Researcher: How does an antibody grip a surface where acidic side chains sit among greasy ones, spread over strands and loops? That is the problem posed by this site on a CcdB family protein from Sphingomonadaceae.

The target sequence is: MAQSDVYILMDGGMVVDCQADHFGGIATRLVVPLEPVSQSHRQEPRLNPIFSVNGEDVMLMTQFATAIRAAELRKPIASLDHARLEIISAFDMLLTGV

The starting antibody Fv is: VH: QVQLVQSGAEVKKPGSSVKVSCKASGGSTIGLVISWVRQAPGQGLEWMGWITVLWGTTNYAQKFQGRVIITADESSNTAYMELNSLKSEDTAVYYCAKLYVGFDPGGGGSRTTYFEIWGQGTMVTVSS VL: DIVLTQTPLSLPVSLGDQASISCRSSQSLLHSNGNTYLHWYLQKPGQSPKLLIYKVSNRASGVPDRFSGSGSGTDFTLKISRVEAEDLGVYFCSQNDLDMRFTFGAGTKLELK

Co-folded model of the target and the binder:
Amino acid sequence: MAQSDVYILMDGGMVVDCQADHFGGIATRLVVPLEPVSQSHRQEPRLNPIFSVNGEDVMLMTQFATAIRAAELRKPIASLDHARLEIISAFDMLLTGV
Amino acid sequence: QVQLVQSGAEVKKPGSSVKVSCKASGGSTIGLVISWVRQAPGQGLEWMGWITVLWGTTNYAQKFQGRVIITADESSNTAYMELNSLKSEDTAVYYCAKLYVGFDPGGGGSRTTYFEIWGQGTMVTVSS
Amino acid sequence: DIVLTQTPLSLPVSLGDQASISCRSSQSLLHSNGNTYLHWYLQKPGQSPKLLIYKVSNRASGVPDRFSGSGSGTDFTLKISRVEAEDLGVYFCSQNDLDMRFTFGAGTKLELK
Repeated sequence: MAQSDVYILMDGGMVVDCQADHFGGIATRLVVPLEPVSQSHRQEPRLNPIFSVNGEDVMLMTQFATAIRAAELRKPIASLDHARLEIISAFDMLLTGV
Repeated sequence: QVQLVQSGAEVKKPGSSVKVSCKASGGSTIGLVISWVRQAPGQGLEWMGWITVLWGTTNYAQKFQGRVIITADESSNTAYMELNSLKSEDTAVYYCAKLYVGFDPGGGGSRTTYFEIWGQGTMVTVSS
Repeated sequence: DIVLTQTPLSLPVSLGDQASISCRSSQSLLHSNGNTYLHWYLQKPGQSPKLLIYKVSNRASGVPDRFSGSGSGTDFTLKISRVEAEDLGVYFCSQNDLDMRFTFGAGTKLELK
């Protein structure tokens, strides 16, 4: 598992692992839900950027960031490493308001 | 938009089994969760169970535990519902439906779920 | 486990009428996470069910604003401000728990007088 890897949880929920690789030894991972754009309310474009995952447009729901056990993250289905700066910017927006 | 297309109507004898297919196409199938719901003639809706297509993880309604087997083929985005030991009271239209699974602000990974998109239904008639 | 009781089972109306359908649950649907997972579906004659309202009051995409949902705890209501011919059919309420297990009400048939 690596930062920006995308997972499908056992109940069908989609998340991106936002935790730095340096902290891979911790039993938890900081994840953010990815919601299909067709079913999501976008509160603010910088807070909730849109990415493509395997051909589907999904929205980063940064304000729903949560910790889950690393064991719940199985095989990644994609990576958003190319969008790392946008993900960091979304967290900056959430944390600072700017 | 995802579309769900089900296999055709079936006529079965008591004691036999039926297997209904549900193929997802025409839209995003990432994280696909397929649920089965049945409706006897003139009756209401009855949830039977669901499957995560990627993982094969299932959840069955207690009423159908032991009689229903839900499976999936990820490569074809197809789910299957097999109902065994059929009785005349199993005569119904069997629907597949895509579950919407979204996170919500309830914390702890809370989910909003509902039946987002429905297949056309498959009539299964059990008669002697 | 959770039983949803819909009233009335049949609701005869004239076009243009206001309609109100009740769904009562056997226990509170307010979960510890502060959410209520009560949904409404419409099944038109000869068709599959379609989502109308999710989480008590949120209209699904493409659902006209003449449909509204309200309620809390054990008592929920679907209202149609001005019934149109396309609104005829059977309305079902549905709930799910935190383990994504579902139950449905028995349905309310909206039909012409």

Modeller: Every structure and change in binding here comes from computation, not experiment. HC and LC mark the antibody's heavy and light chains, and numbering runs sequentially along each chain. At the start, CDR-H1 and CDR-H2 cover target I8, M10 and M14, CDR-H3 reaches target P33, E35 and F64, and both chains meet target D11.

Researcher: What does HC T52→V do in CDR-H2?

Modeller: The variant is predicted to bind about as tightly as the start. Threonine and valine have similar shapes and both rest against target D11, so the hydroxyl seems to add little in this pose. The start remains the working design.

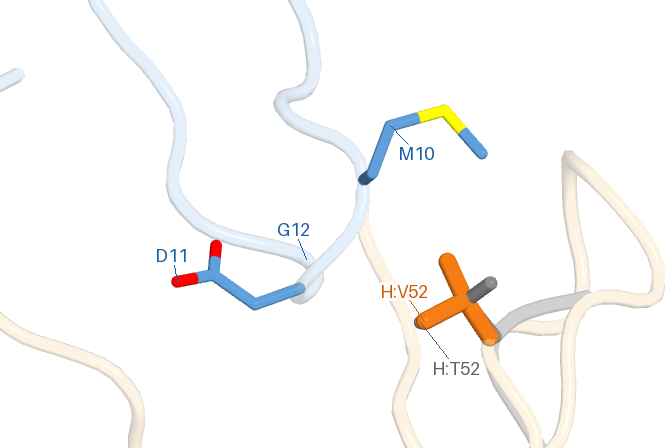
HC T52→V beside target M10, D11 and G12, with the old side chain gray, the new one orange and target residues blue. In every panel, a dashed line is a polar contact in that particular model; a bond that most other predictions lack is treated as absent in the text.

Researcher: What about HC W55→R, Y100→K and D104→L together?

Modeller: This variant is predicted to bind more weakly. HC W55 had hydrogen-bonded to the backbone of target I8 and lain against M10 and R74. HC Y100 had hydrogen-bonded to target E35, while HC D104 only grazed target F64. No reliable pose emerges, so the cost of trading two aromatic rings for positive charges is only a plausible explanation.

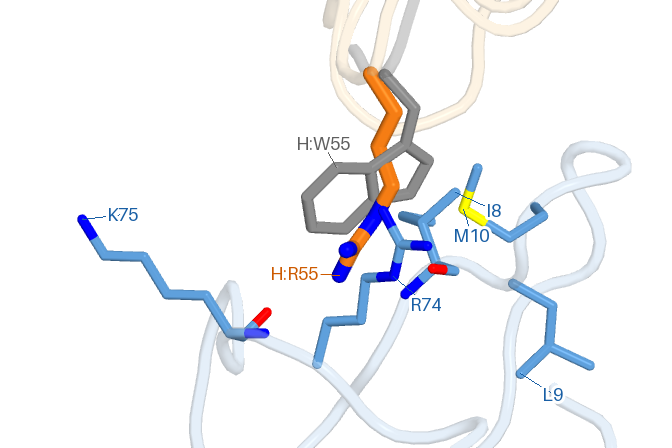
HC W55→R, laid onto the earlier design's pose, near target I8, M10 and R74.

Researcher: And LC M100→D, in CDR-L3?

Modeller: Predicted binding is weaker. The methionine lay against target D11. The aspartate cannot be placed with confidence, but it would probably bring one negative charge up against another.

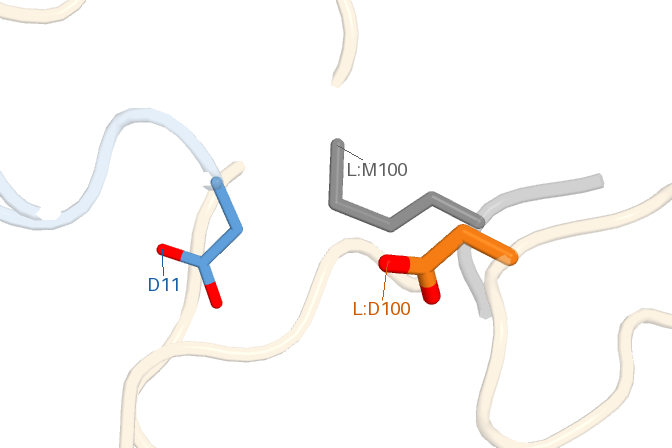
LC M100→D beside target D11.

Researcher: What happens with HC R111→G in CDR-H3?

Modeller: The antibody is predicted to bind much more weakly. Arginine formed a salt bridge with target D11, which glycine cannot supply. The new pose is uncertain, but this single mutation shows how heavily the prediction depends on that arginine.

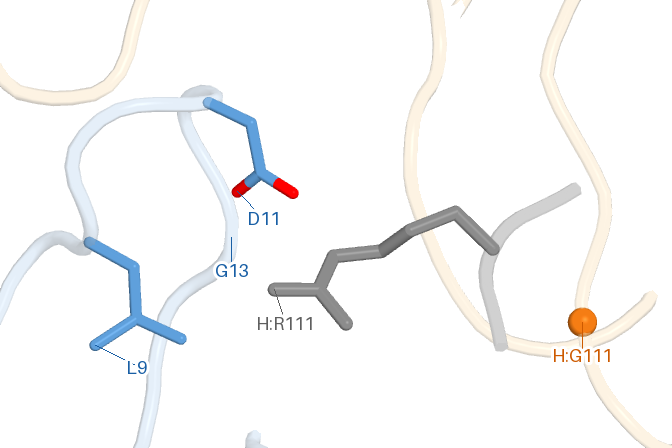
HC R111→G, overlaid on the earlier design's pose, with target L9, D11 and G13.

Researcher: How does HC T58→A fare in CDR-H2?

Modeller: It is predicted to bind much more tightly, and becomes the working design. Neither residue touches the target steadily, so direct contacts do not explain the gain. Nearby, HC W50 now meets target D11, HC L54 reaches target K75, and HC W55 adds a hydrogen bond to the backbone of target L9. Perhaps the loop settles differently, outweighing the contacts lost from HC I30, Y100 and F103 to target I8, E35 and V15, respectively.

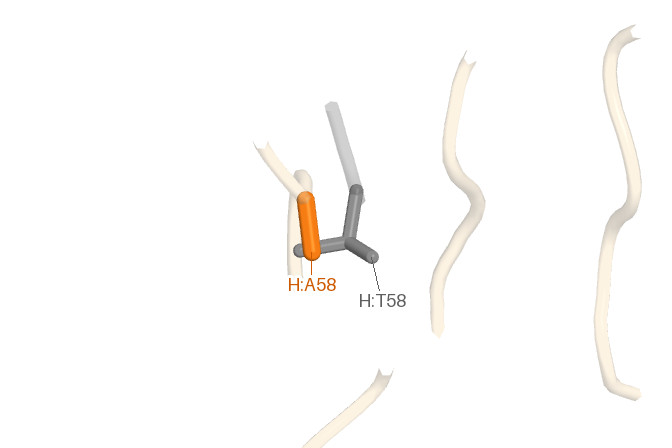
HC T58→A, with no target residue close enough to be drawn.

Researcher: Suppose that design takes HC W55→I, D104→W and R111→T.

Modeller: Much weaker binding is predicted, with no dependable pose. HC W55 had bonded to the backbone of target I8 and L9, HC R111 had paired with target D11, and HC D104 had skimmed target F64. Losing the arginine could be enough, though the effects cannot be separated.

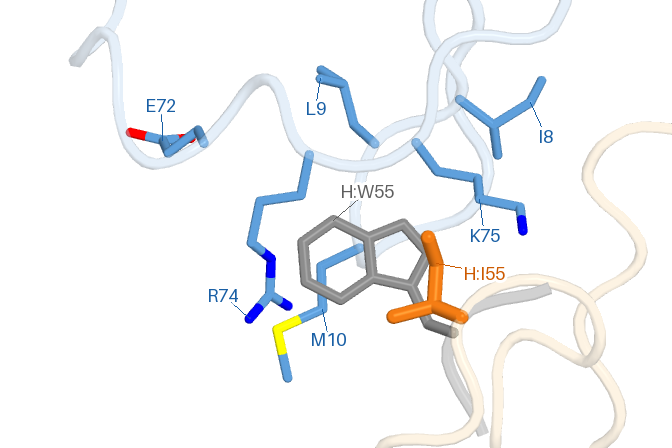
HC W55→I among target I8, L9, M10, R74 and K75.

Researcher: What of HC V33→I, V101→L and R111→S?

Modeller: That combination is also predicted to bind much more weakly. Both valines only brushed the target loop around D11, while the arginine made its salt bridge there. The new arrangement is unresolved. I suspect the missing charge, although crowding by the larger aliphatic side chains could contribute.

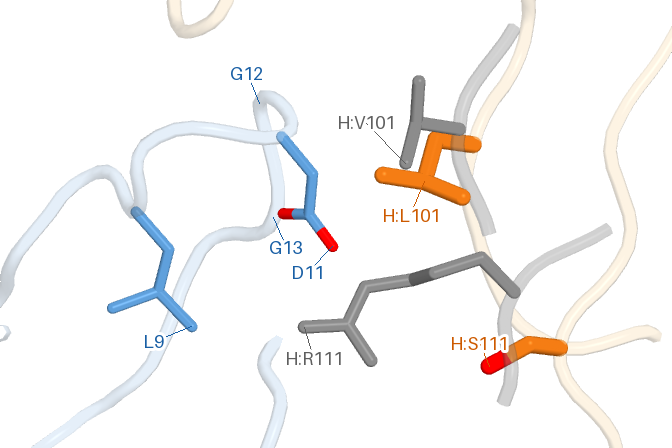
HC V101→L and R111→S near target D11, G12 and G13.

Researcher: And HC I30→T in CDR-H1, paired with HC L54→F in CDR-H2?

Modeller: The pair is predicted to bind more weakly. Threonine keeps isoleucine's contact with target M14, and phenylalanine keeps leucine's with target I8 and K75 while adding I77. However, HC W55 loses target K75. The ring may displace its neighbour, or threonine may cover the methionine less well.

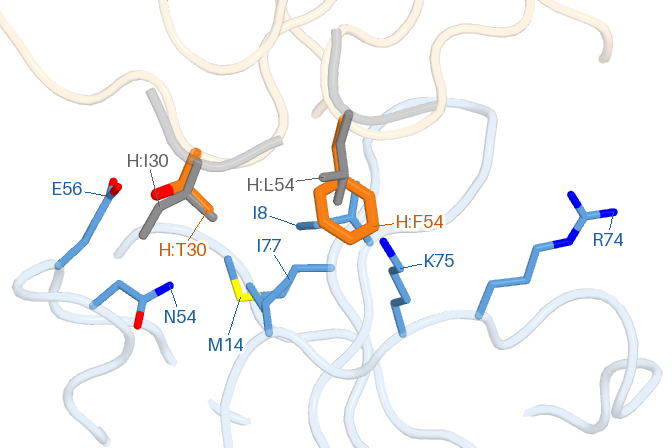
HC I30→T and L54→F with target I8, M14, K75 and I77.

Researcher: What comes of HC T52→H with G108→L?

Modeller: Binding is predicted to be much weaker. In the working design, HC T52 hydrogen-bonds to the backbone of target M10, and HC G108 lightly touches target T66. Neither replacement can be placed reliably. Histidine may be too bulky, or leucine may restrict a bend in CDR-H3 that glycine allows.

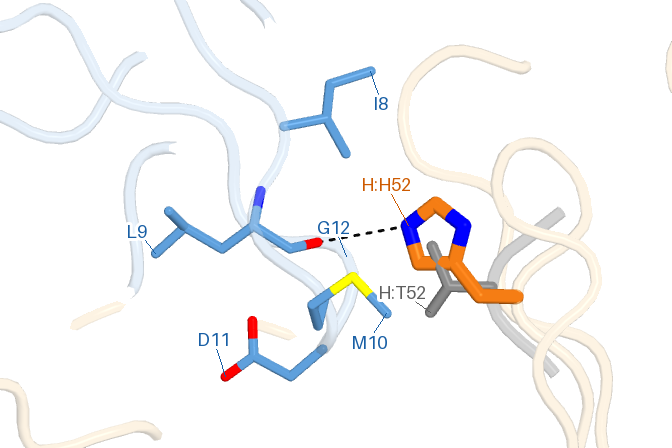
HC T52→H beside target M10, D11 and G12.

Researcher: What if HC T52→V comes with HC S28→D?

Modeller: This variant is predicted to bind more weakly. HC S28 had hydrogen-bonded to target E56, and aspartate puts a like charge beside that glutamate. Valine gives up the bond to target M10's backbone and sits against D11 and G12. Repulsion is a likely cause, but valine was neutral only in the starting design, so it may share the cost.

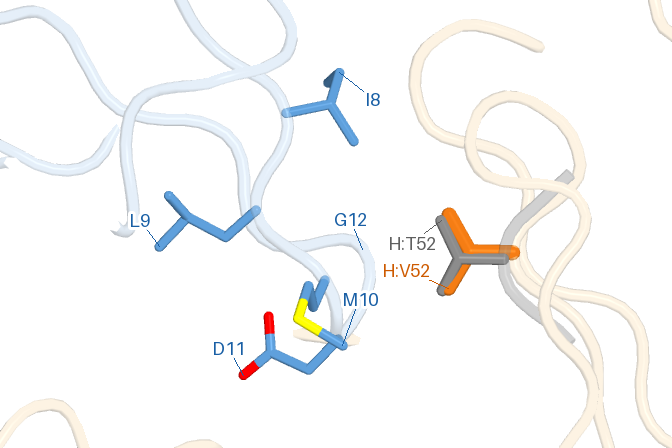
HC T52→V near target M10, D11 and G12.

Researcher: How about HC L54→Q?

Modeller: Predicted binding is about unchanged, so leucine stays. Glutamine still lies against target I8 but no longer K75, and HC W55 loses both backbone hydrogen bonds and its contact with target K75. In exchange, HC T52 bonds to the backbone of target G12 and HC E74 forms a salt bridge with target K75. These changes seem to cancel.

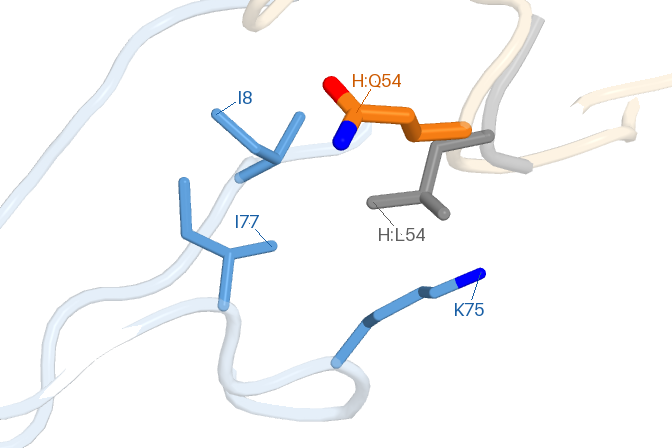
HC L54→Q with target I8, K75 and I77.

Researcher: What do HC G102→Y, HC P105→S and LC M100→R do together?

Modeller: The variant is predicted to bind more tightly, and all three mutations enter the working design. LC R100 keeps methionine's contact with target D11 and adds a salt bridge. HC Y102, like the glycine, only grazes target E35, and HC S105 touches target F64 less than proline did. The new charge pair is the likeliest contributor and fits the earlier result with aspartate, but no variant isolates it.

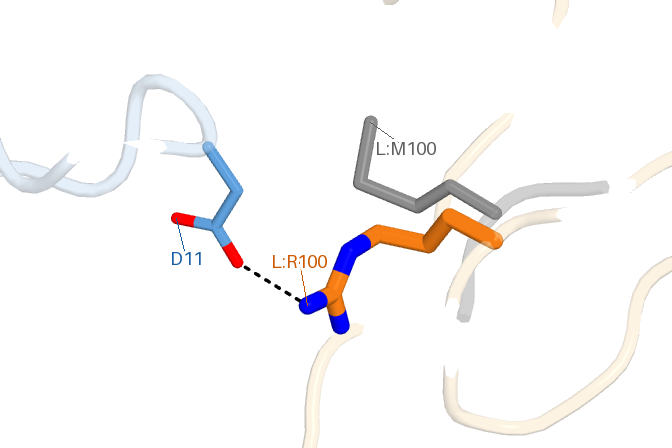
LC M100→R beside target D11.

Researcher: And HC F103→N, D104→V and R111→F, all in CDR-H3?

Modeller: Together they give much weaker predicted binding. HC F103 had covered target G13, V15 and P33, whereas asparagine turns to hydrogen-bond with target D11. Valine picks up target P33 and F64, but HC F111 finds no steady partner, and LC R100 loses its salt bridge too. The new packing apparently cannot replace both charge pairs with target D11.

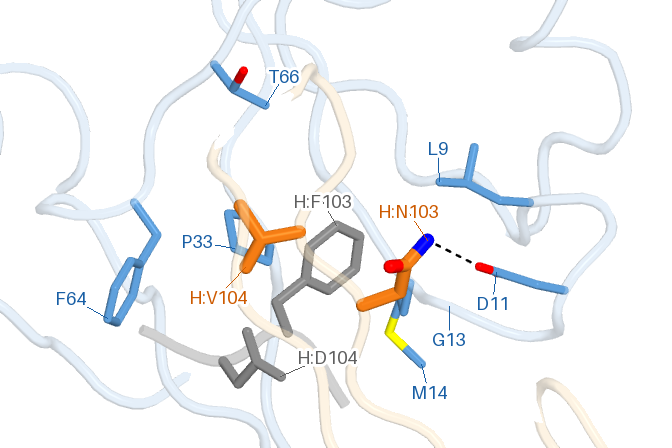
HC F103→N and D104→V with target D11, G13, P33 and F64.

Researcher: What does HC L54→F do alone?

Modeller: It is predicted to bind more weakly. Again the ring adds target I77 to leucine's contacts with I8 and K75, and again HC W55 loses target K75. Glutamine also lost that contact but gained polar interactions elsewhere, and phenylalanine seems to bring too little compensation.

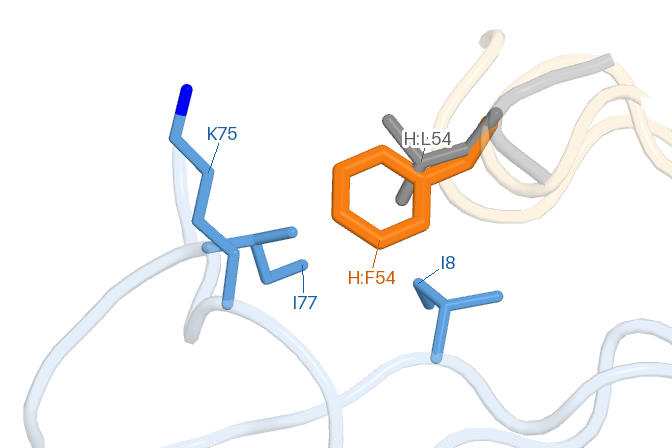
HC L54→F among target I8, K75 and I77.

Researcher: What about HC Y102→F, S105→D and R111→D?

Modeller: The prediction is much weaker binding, without a trustworthy pose. HC Y102 and S105 had made only glancing contact with target E35 and F64. Replacing HC R111 removes a salt bridge to target D11, and the two added carboxylates probably suit this acidic site poorly.

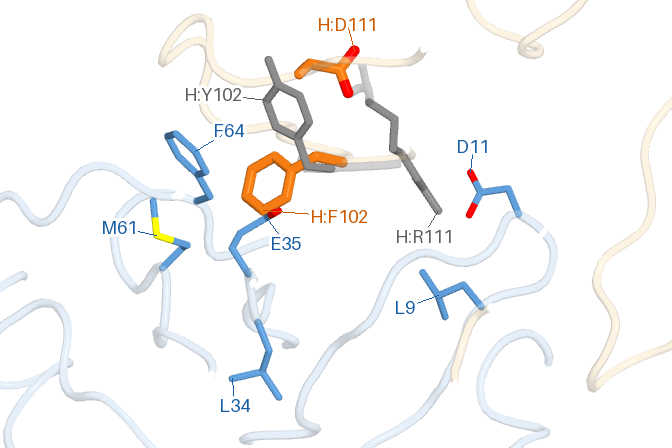
HC Y102→F and R111→D, laid onto the earlier design's pose, near target D11, E35 and F64.

Researcher: How do HC F103→L, G108→Q and E116→P fare?

Modeller: This variant is predicted to bind more weakly. Leucine keeps the backbone hydrogen bond to target E35 and the contact with P33, but shifts from target G13 and V15 towards M61 and F64. The other mutations remove faint contacts with target T66 and Q39. The ring may fit better, or losing glycine and adding proline may distort the loop.

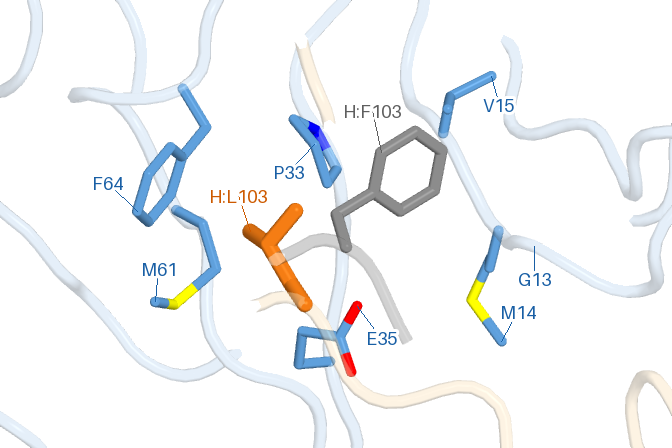
HC F103→L with target V15, P33, E35, M61 and F64.

Researcher: And HC I30→F with L54→G?

Modeller: The pair is predicted to bind much more weakly. Phenylalanine meets target N54 where isoleucine met M14. Glycine loses leucine's contact with target I8 and scarcely reaches K75. Both mutations withdraw from hydrophobic partners, which probably explains the drop.

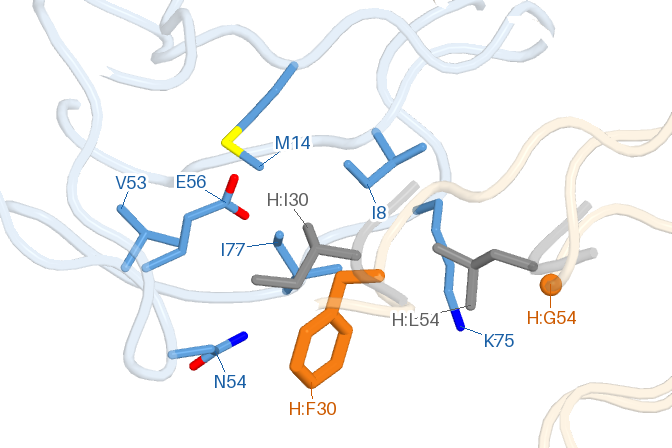
HC I30→F and L54→G near target I8, M14, N54 and K75.

Researcher: What happens with HC T52→S and LC T36→S?

Modeller: The variant is predicted to bind more tightly, and both mutations are kept. HC S52 loses threonine's hydrogen bond to target M10's backbone and hardly touches that residue, while LC position 36 has no steady contact before or after. Elsewhere, HC I30 regains target I8, and HC V101 and R111 close against target D11. A smaller side chain may let the loops sit closer, but neither mutation can be credited alone.

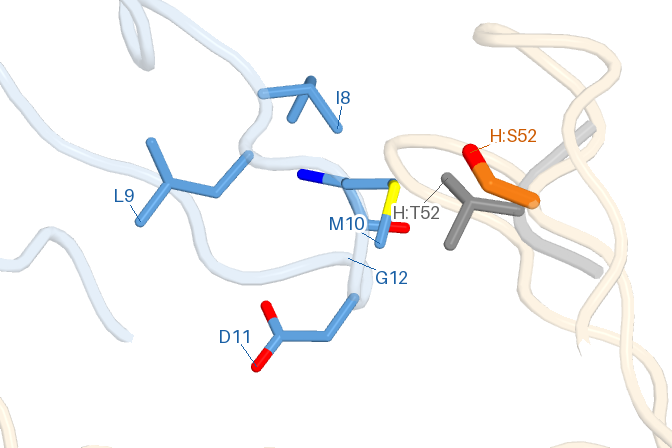
HC T52→S beside target M10, D11 and G12.

Researcher: Which design is best overall?

Modeller: The one carrying HC T52→S, T58→A, G102→Y and P105→S, with LC T36→S and M100→R. It is predicted to bind much more tightly than the start, and its interface is modelled with confidence.

Its sequence is: VH: QVQLVQSGAEVKKPGSSVKVSCKASGGSTIGLVISWVRQAPGQGLEWMGWISVLWGTANYAQKFQGRVIITADESSNTAYMELNSLKSEDTAVYYCAKLYVYFDSGGGGSRTTYFEIWGQGTMVTVSS VL: DIVLTQTPLSLPVSLGDQASISCRSSQSLLHSNGNSYLHWYLQKPGQSPKLLIYKVSNRASGVPDRFSGSGSGTDFTLKISRVEAEDLGVYFCSQNDLDRRFTFGAGTKLELK

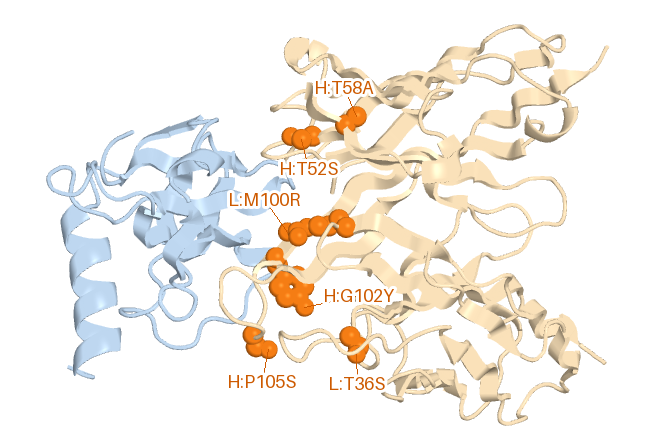
The whole final complex, with the target pale blue, the binder pale orange and side chains that differ from the start as orange spheres.

Researcher: So what does this target want from a binder?

Modeller: The predictions favor positive charge around target D11, supplied by HC R111 and LC R100. Every variant lacking HC R111 has much weaker predicted binding. Around that centre they favor hydrophobic cover: HC I30 on target I8 and M14, HC L54 on target I8 and K75, and the ring of HC F103 on target V15 and P33. HC W55 adds an aromatic face against target M10 and R74, plus hydrogen bonds to the target backbone. The evidence for HC I30, W55 and F103 comes only from combined mutations.

They also favor alanine at HC 58, away from direct contact, and perhaps a small residue at HC 52. They disfavor acids facing target D11 and probably E56. At HC 54, glutamine is tolerated, but phenylalanine is disfavored despite reaching more of the target, and glycine probably offers too little.